The target is a bacteriocin immunity protein from Lactococcus petauri.

Target sequence: MNNNSKLIKAEENTLNEIYNLILDESITDFEREKLKIAKDLLEKEGNYLVVMKRIQITFMSRSLKGINSKKFNEFYSKLPGIIGLEMENFVGFAAGAFLAPPQPL

Starting minibinder: DDDLSEEFIVGLANLQNLVPFAKKSGKGNFDEILKAIKNLKKAVKSDIKDIDGDDDVDVDEKSELERIIELLDKLKKEVEIIEKKNQ

Co-folded model of the target and the binder:
Amino acid sequence: MNNNSKLIKAEENTLNEIYNLILDESITDFEREKLKIAKDLLEKEGNYLVVMKRIQITFMSRSLKGINSKKFNEFYSKLPGIIGLEMENFVGFAAGAFLAPPQPL
Amino acid sequence: DDDLSEEFIVGLANLQNLVPFAKKSGKGNFDEILKAIKNLKKAVKSDIKDIDGDDDVDVDEKSELERIIELLDKLKKEVEIIEKKNQ
């Protein structure tokens, strides 16, 4: 039996946090819509690195304009750390993940 | 009502991700990261300076550029901390 890895636990916590955000009345309709898409992709395919990057790109301009909800921004601020952890466990270079441009959700 | 280019958004996101990755892994090209931060700051500061000379300025556009400067300053500090630890 494999030991619990930091990655598996972080992925479980991330999915749970997305679930909680989707149910949170304080996030915007746009945030909820895109998080539902992300949740479905994570449950179906489990490609956390790609999905987290797609969330990041989808919301970067909105974050810079200051129009995201407070609760969503709390989650959004964690994305670079989650992505960094995924990159540590990615076979090959992080440069490969850097060179593959993600698409918005 | 300014749309940042997709290339700029992706580049900024990648930069934002590389700093914490370098911090956790102890790996990274810190000089190139600092150079990228410096070049982006210079470009954004030039845009802010041009905007400050124009009475027709969209306040939201200026605020967005100022937030980019804040992000870049935060990333620079994180890189400097990592470099100090890797002495």

Every structure and outcome here comes from a prediction model, so effects on binding are informed guesses rather than measurements.

Q: In the first trial, what follows from changing binder phenylalanine 21 to leucine, glutamate 32 to glycine and glutamate 64 to glycine?

A: A predicted gain, making this design the incumbent, the best so far. The starting binder has no reliable placement, whereas now Leu21, in its first helix, rests against target Glu88. Neither glycine makes a lasting contact. Leucine may fit better than a bulky ring, but the substitutions share the credit.

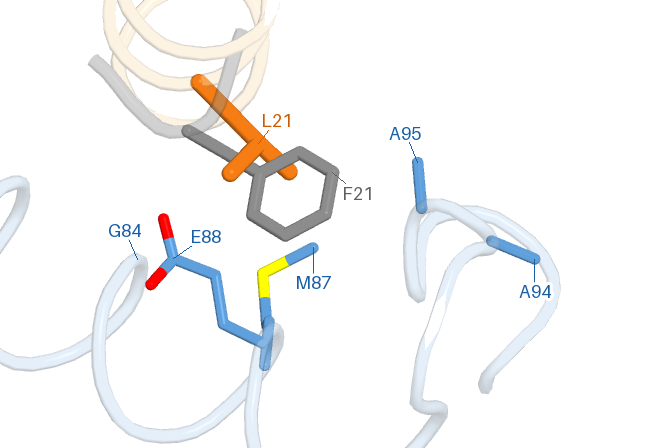
Binder phenylalanine 21 to leucine near target Met87 and Glu88, with the old side chain gray, the new one orange and target residues blue. Here and below, any dashes link polar atoms that lie close in one sampled model; some don't hold up in repeat predictions, and the text doesn't count them.

Q: What about binder glutamate 6 to aspartate, leucine 21 to glutamate and isoleucine 68 to phenylalanine?

A: The set is predicted to be very damaging and is dropped. Glu6 only grazed target Pro104, but Leu21 lay against target Glu88 and Ile68, in the third helix, against target Leu64. The model now cannot place the binder, perhaps partly because Glu21 would face another negative charge.

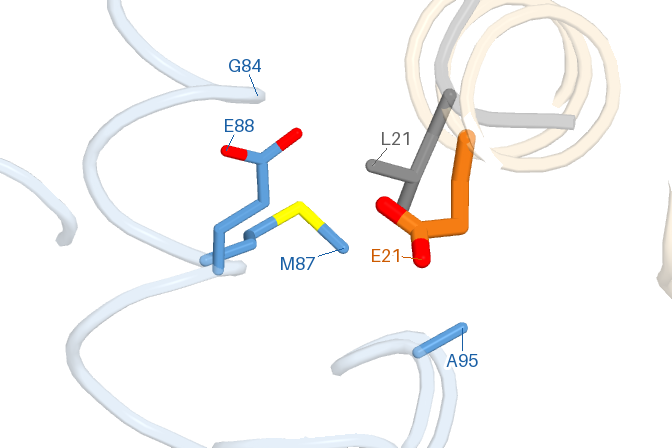
Binder leucine 21 to glutamate, overlaid on the earlier pose, near target Met87 and Glu88.

Q: How do binder glutamate 6 to methionine and asparagine 17 to glutamine fare?

A: Binding is far less likely, by the model, so the incumbent stays. Asn17 hydrogen-bonded to target Gln56 and touched target Ile83, and the variant has no dependable pose. Glutamine keeps the amide but extends it, possibly too far.

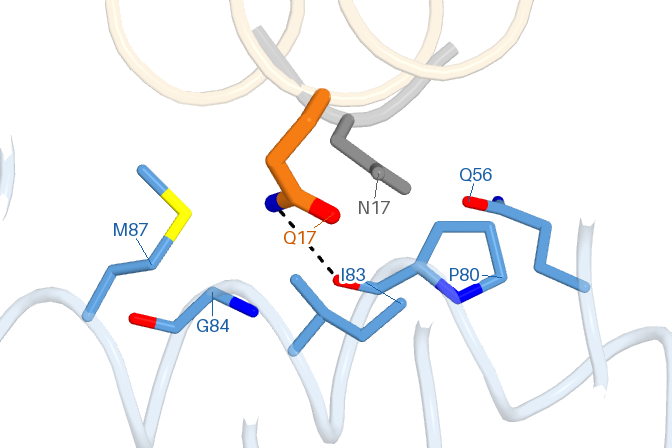
Binder asparagine 17 to glutamine near target Gln56 and Ile83.

Q: What does binder isoleucine 68 to leucine do alone?

A: It is expected to help and is kept. Both side chains meet target Leu64, and binder Asp2 loses a hydrogen bond to target Ser61, so the contacts do not explain the gain. Leucine's greater ease in helices may contribute.

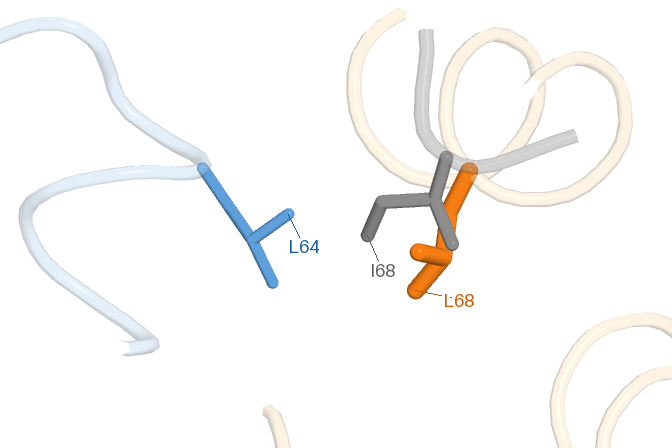
Binder isoleucine 68 to leucine beside target Leu64.

Q: What comes of binder alanine 13 to isoleucine, lysine 24 to arginine, glutamate 61 to valine and serine 63 to phenylalanine?

A: Together they are predicted to be advantageous, and all carry forward. Ala13 touched only target Gln56, while Ile13 also covers the hydrophobic Ile57 and Met60. Arg24 retains lysine's salt bridge to target Glu88 and adds a hydrogen bond to the backbone of target Gly84. Phe63 reaches target Lys65, which serine did not, and position 61 stays off the interface. Broader packing is a plausible cause.

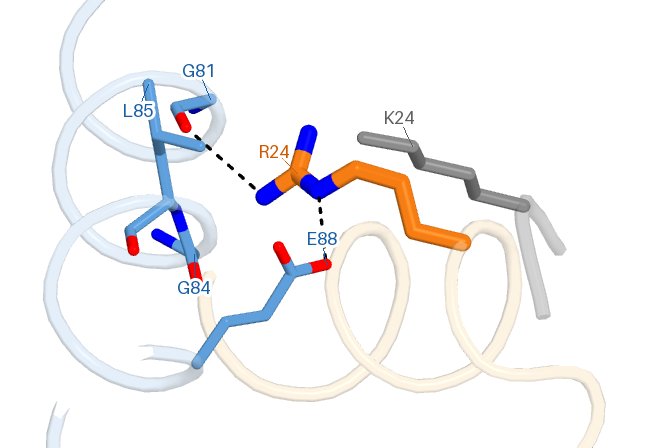
Binder lysine 24 to arginine near target Gly84 and Glu88.

Q: And binder alanine 43 to aspartate with leucine 71 to isoleucine?

A: The pair gives a predicted gain and joins the incumbent. The contacts offer no reason: position 43, in the second helix, stays clear of the target, and position 71 just brushes target Leu64 either way. Binder Arg24 even leaves target Gly84 and nears the like-charged target Lys6.

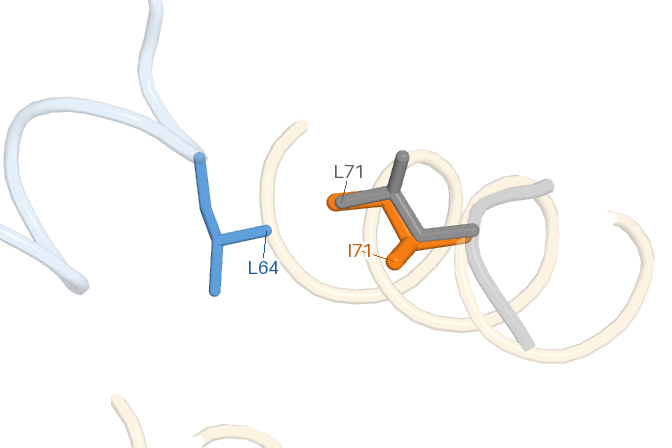
Binder leucine 71 to isoleucine near target Leu64.

Q: What happens with binder leucine 12 to phenylalanine, arginine 24 to glutamine and leucine 68 to phenylalanine?

A: They are expected to hurt badly and are discarded. No reliable pose remains. Both leucines sat against target Leu64, with Leu12 also on target Met60, and rings may crowd that patch. Neutral glutamine also cannot replace arginine's salt bridge to target Glu88.

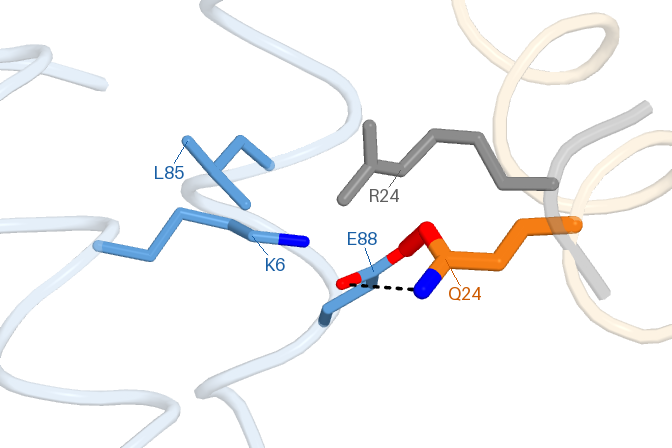
Binder arginine 24 to glutamine near target Lys6, Leu85 and Glu88.

Q: How does the model judge binder glutamate 6 to methionine, isoleucine 9 to leucine and valine 10 to leucine?

A: As more likely to bind, so this becomes the incumbent. Met6 meets target Ile57, where glutamate had no lasting contact. Leu9 keeps isoleucine's partners, target Met60 and Ser61, while Leu10 extends valine's contact with target Pro101 to Ile57 and Pro102. Longer nonpolar side chains seem to suit this greasy surface. Met6's presence here also points to Gln17 as the likelier problem in their earlier pairing.

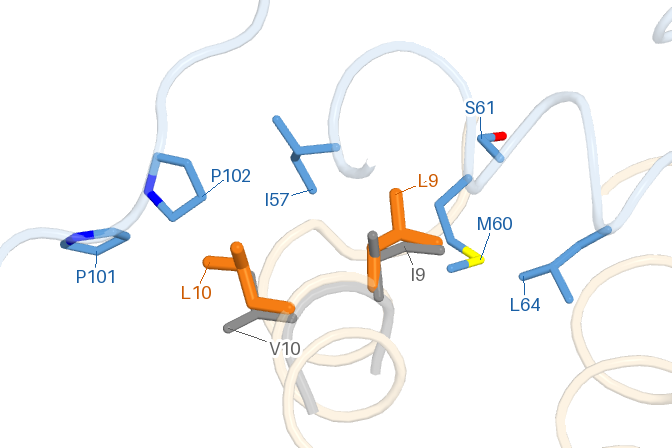
Binder isoleucine 9 to leucine and valine 10 to leucine near target Ile57, Met60, Ser61, Pro101 and Pro102.

Q: What is the effect of binder leucine 4 to tyrosine and leucine 12 to methionine?

A: A large predicted loss, and neither is kept. Tyr4, in the opening loop, still touches target Ser61 and Leu64, but Met12 holds only target Met60 and gives up Leu64. Binder Asp2 and Asp60 lose target Lys65, and binder Asp3 loses its hydrogen bond to target Ser61, suggesting that this whole end loosens.

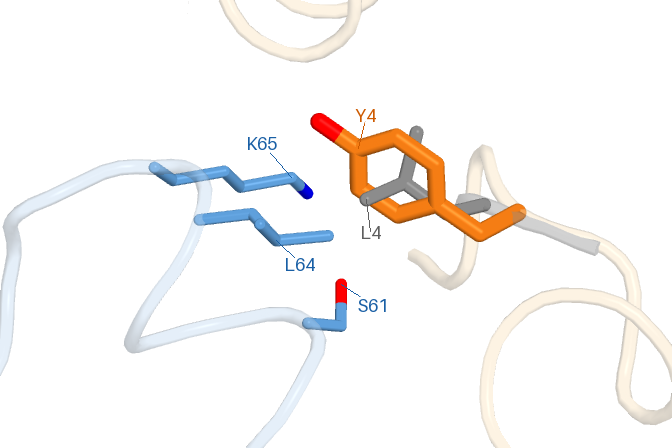
Binder leucine 4 to tyrosine near target Ser61, Leu64 and Lys65.

Q: Does binder arginine 67 to lysine matter?

A: It is predicted to be tolerated, with no real change, and Arg67 stays. Either residue lies against target Leu64, probably using the hydrocarbon stem that both possess.

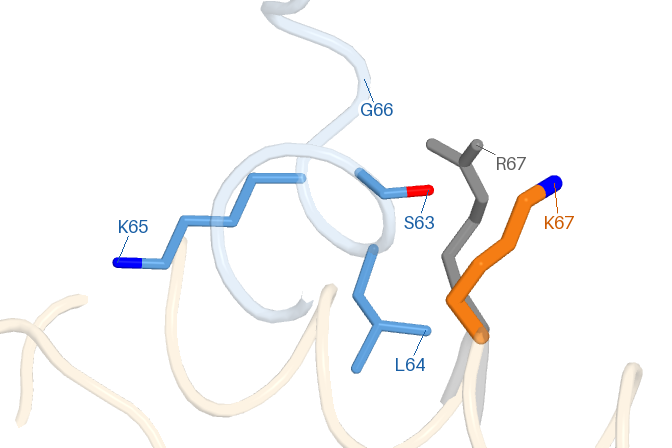
Binder arginine 67 to lysine near target Leu64.

Q: What about binder leucine 9 to phenylalanine with arginine 24 to tyrosine?

A: This pair is predicted to be severely damaging and is set aside. The model no longer settles on a pose. A ring may be too large where Leu9 met target Met60 and Ser61, and tyrosine forfeits the salt bridge to target Glu88. Either could be responsible.

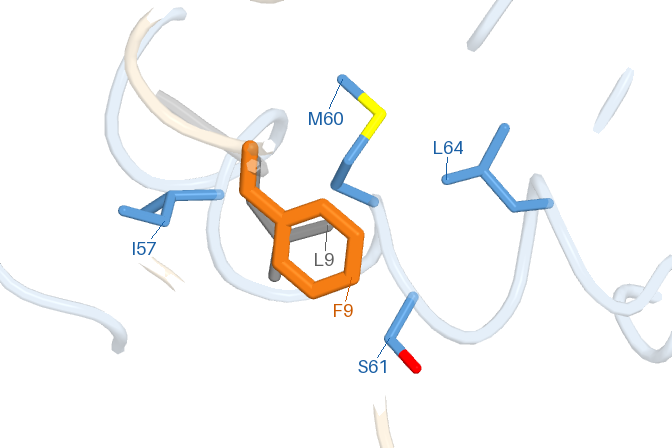
Binder leucine 9 to phenylalanine near target Met60 and Ser61.

Q: What does binder proline 20 to alanine bring?

A: A predicted gain, and a new incumbent. Alanine touches target Pro80 as proline did, while binder Gln16 now also reaches Pro80 and binder Arg24 meets target Leu85. Proline lacks the backbone hydrogen that helices use for bonding, so removing it may let the first helix sit more evenly.

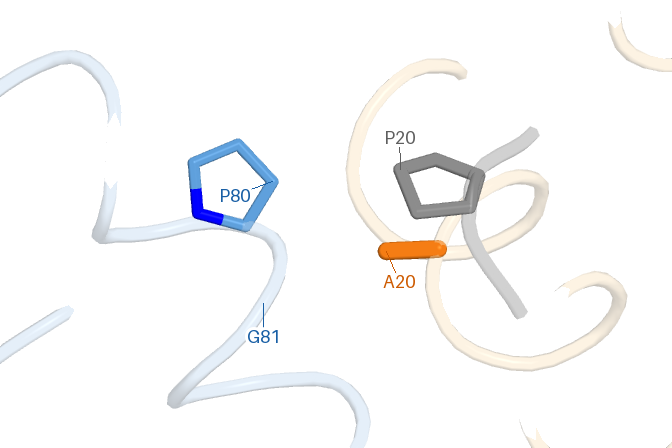
Binder proline 20 to alanine beside target Pro80 and Gly81.

Q: How do binder methionine 6 to arginine and aspartate 60 to glutamate compare?

A: They are predicted to be about neutral and are not adopted. Position 6 trades packing on target Ile57 for a hydrogen bond to the backbone of target Pro102, and either acid at 60 touches target Lys65. Binder Leu4 gains Lys65 while binder Asp3 loses its bond to target Ser61, so the exchanges may cancel.

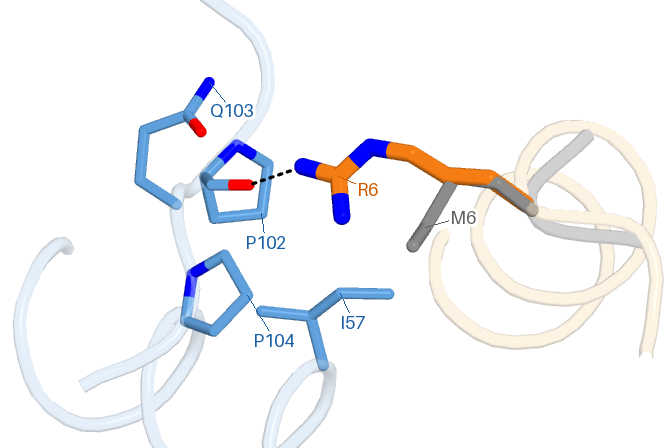
Binder methionine 6 to arginine near target Ile57 and Pro102.

Q: What follows from binder leucine 4 to arginine, glutamine 16 to alanine, leucine 18 to aspartate and aspartate 60 to threonine?

A: They are expected to hurt greatly, leaving the incumbent in place. The pose becomes uncertain. Leu4 had covered target Ser61 and Leu64, Gln16 met Pro80, Leu18 skimmed Met87 and Asp60 touched Lys65. Adding positive charge and removing an acid near target Lys65 may be unfavorable, though no substitution is isolated.

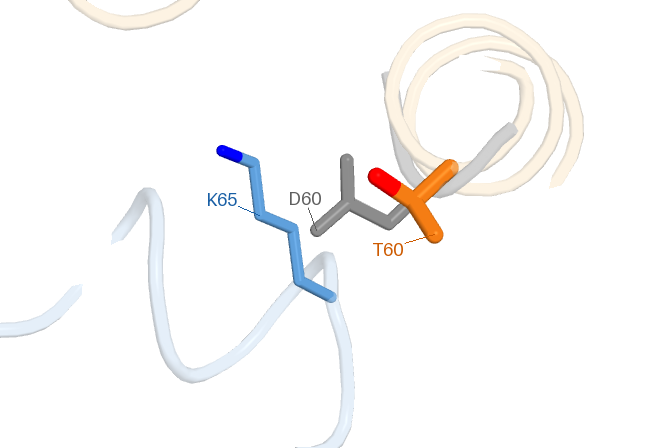
Binder aspartate 60 to threonine, overlaid on the earlier pose, near target Lys65.

Q: What does binder serine 25 to threonine change?

A: Little in predicted binding, so serine remains. Threonine's extra methyl group turns a glancing contact with target Glu88 into a fuller one, but binder Gln16 slips off target Pro80, perhaps offsetting it.

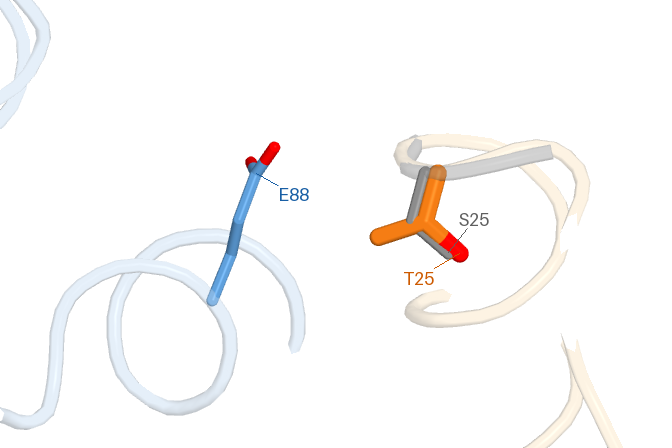
Binder serine 25 to threonine beside target Glu88.

Q: And binder isoleucine 13 to threonine, leucine 18 to tryptophan and phenylalanine 63 to tryptophan?

A: The set is predicted to be tolerated without improving on the incumbent, which stands. Thr13 keeps target Gln56 and Met60 but loses Ile57. Trp18, like leucine, hardly reaches target Met87, and Trp63 adds target Gly66 to the contact with Lys65. Positions 18 and 63 appear to have room for large rings.

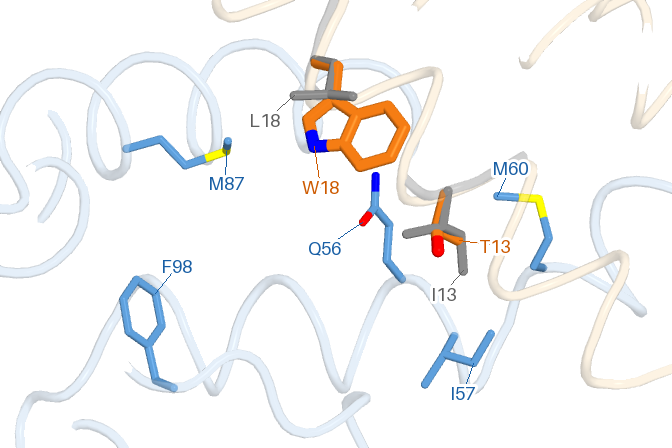
Binder isoleucine 13 to threonine and leucine 18 to tryptophan near target Gln56, Ile57, Met60 and Met87.

Q: What results from binder asparagine 17 to serine, alanine 20 to isoleucine, leucine 21 to proline and glycine 64 to alanine?

A: Binding is much less likely, by the model, and none carries forward. Ser17 touches target Met87 but loses asparagine's hydrogen bond to target Gln56 and its contact with Ile83. Pro21 gives up leucine's hold on target Met87 and Glu88 and may bend the helix. These losses seem to outweigh Ile20 staying on target Pro80 and Ala64 meeting target Leu64 more fully.

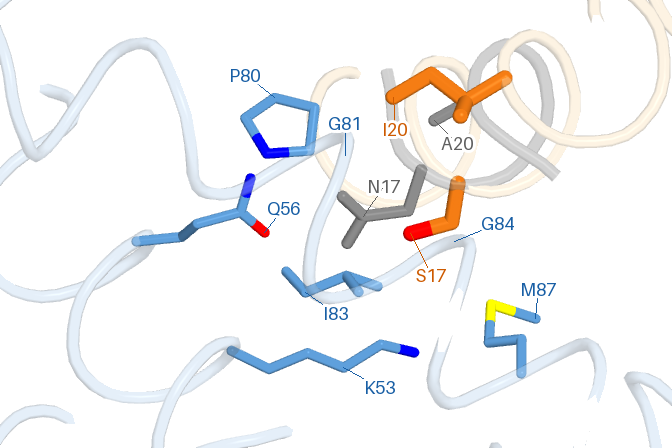
Binder asparagine 17 to serine and alanine 20 to isoleucine near target Gln56, Pro80, Ile83 and Met87.

Q: How do binder aspartate 3 to leucine, asparagine 17 to tyrosine and phenylalanine 63 to aspartate fare?

A: They bring a steep predicted loss and are rejected, with no trustworthy pose left. Leucine cannot supply Asp3's hydrogen bond to target Ser61 or its salt bridge to target Lys65. Tyrosine may be too bulky for Asn17's place by target Gln56 and Ile83, and Asp63 removes the ring that lay on Lys65.

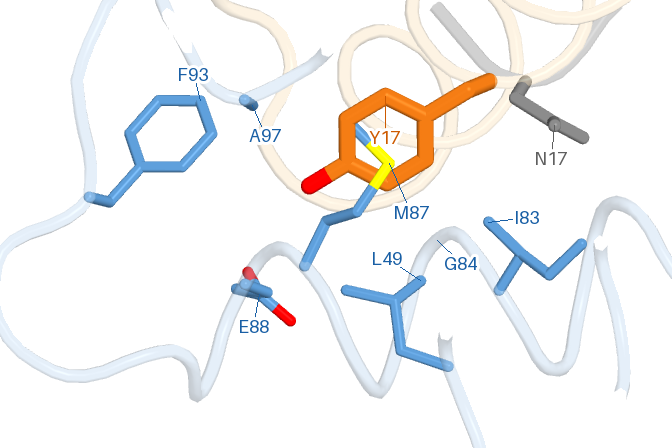
Binder asparagine 17 to tyrosine, overlaid on the earlier pose, near target Ile83 and Met87.

The best design overall is the incumbent formed by proline 20 to alanine. It has a confidently modelled interface and is predicted to be far more likely to bind than the start.

Final sequence: DDDLSMEFLLGLINLQNLVALAKRSGKGNFDGILKAIKNLKKDVKSDIKDIDGDDDVDVDVKFGLERLIEILDKLKKEVEIIEKKNQ

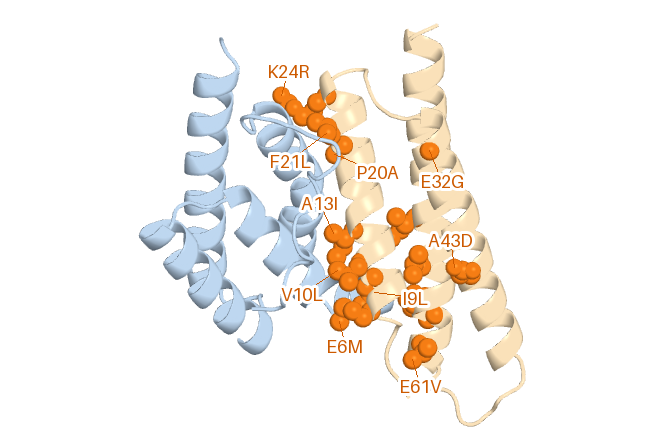
The final complex, with the target pale blue, the binder pale orange and side chains that differ from the start as orange spheres.

The predictions favor a first helix with an aliphatic face. Binder Met6, Leu9, Leu10, Leu12 and Ile13 cover the patch around target Ile57, Met60 and Leu64, joined at Leu64 by binder Leu4, Arg67 and Leu68. Farther along, they favor Asn17 bonding to target Gln56, alanine at 20 beside target Pro80, Leu21 against target Met87 and Glu88, and a positive residue at 24 to pair with Glu88. Target Lys65 is met by the acids at binder positions 3 and 60 and a ring at 63. Binder positions 6, 13, 18, 25, 63 and 67 allow some variation.

The predictions disfavor proline at binder position 20. They also argue against rings at 4, 9, 12 and 68, replacing Asn17, glutamate or proline at 21, and losing the charge at 24, although each of these was tried only alongside other substitutions.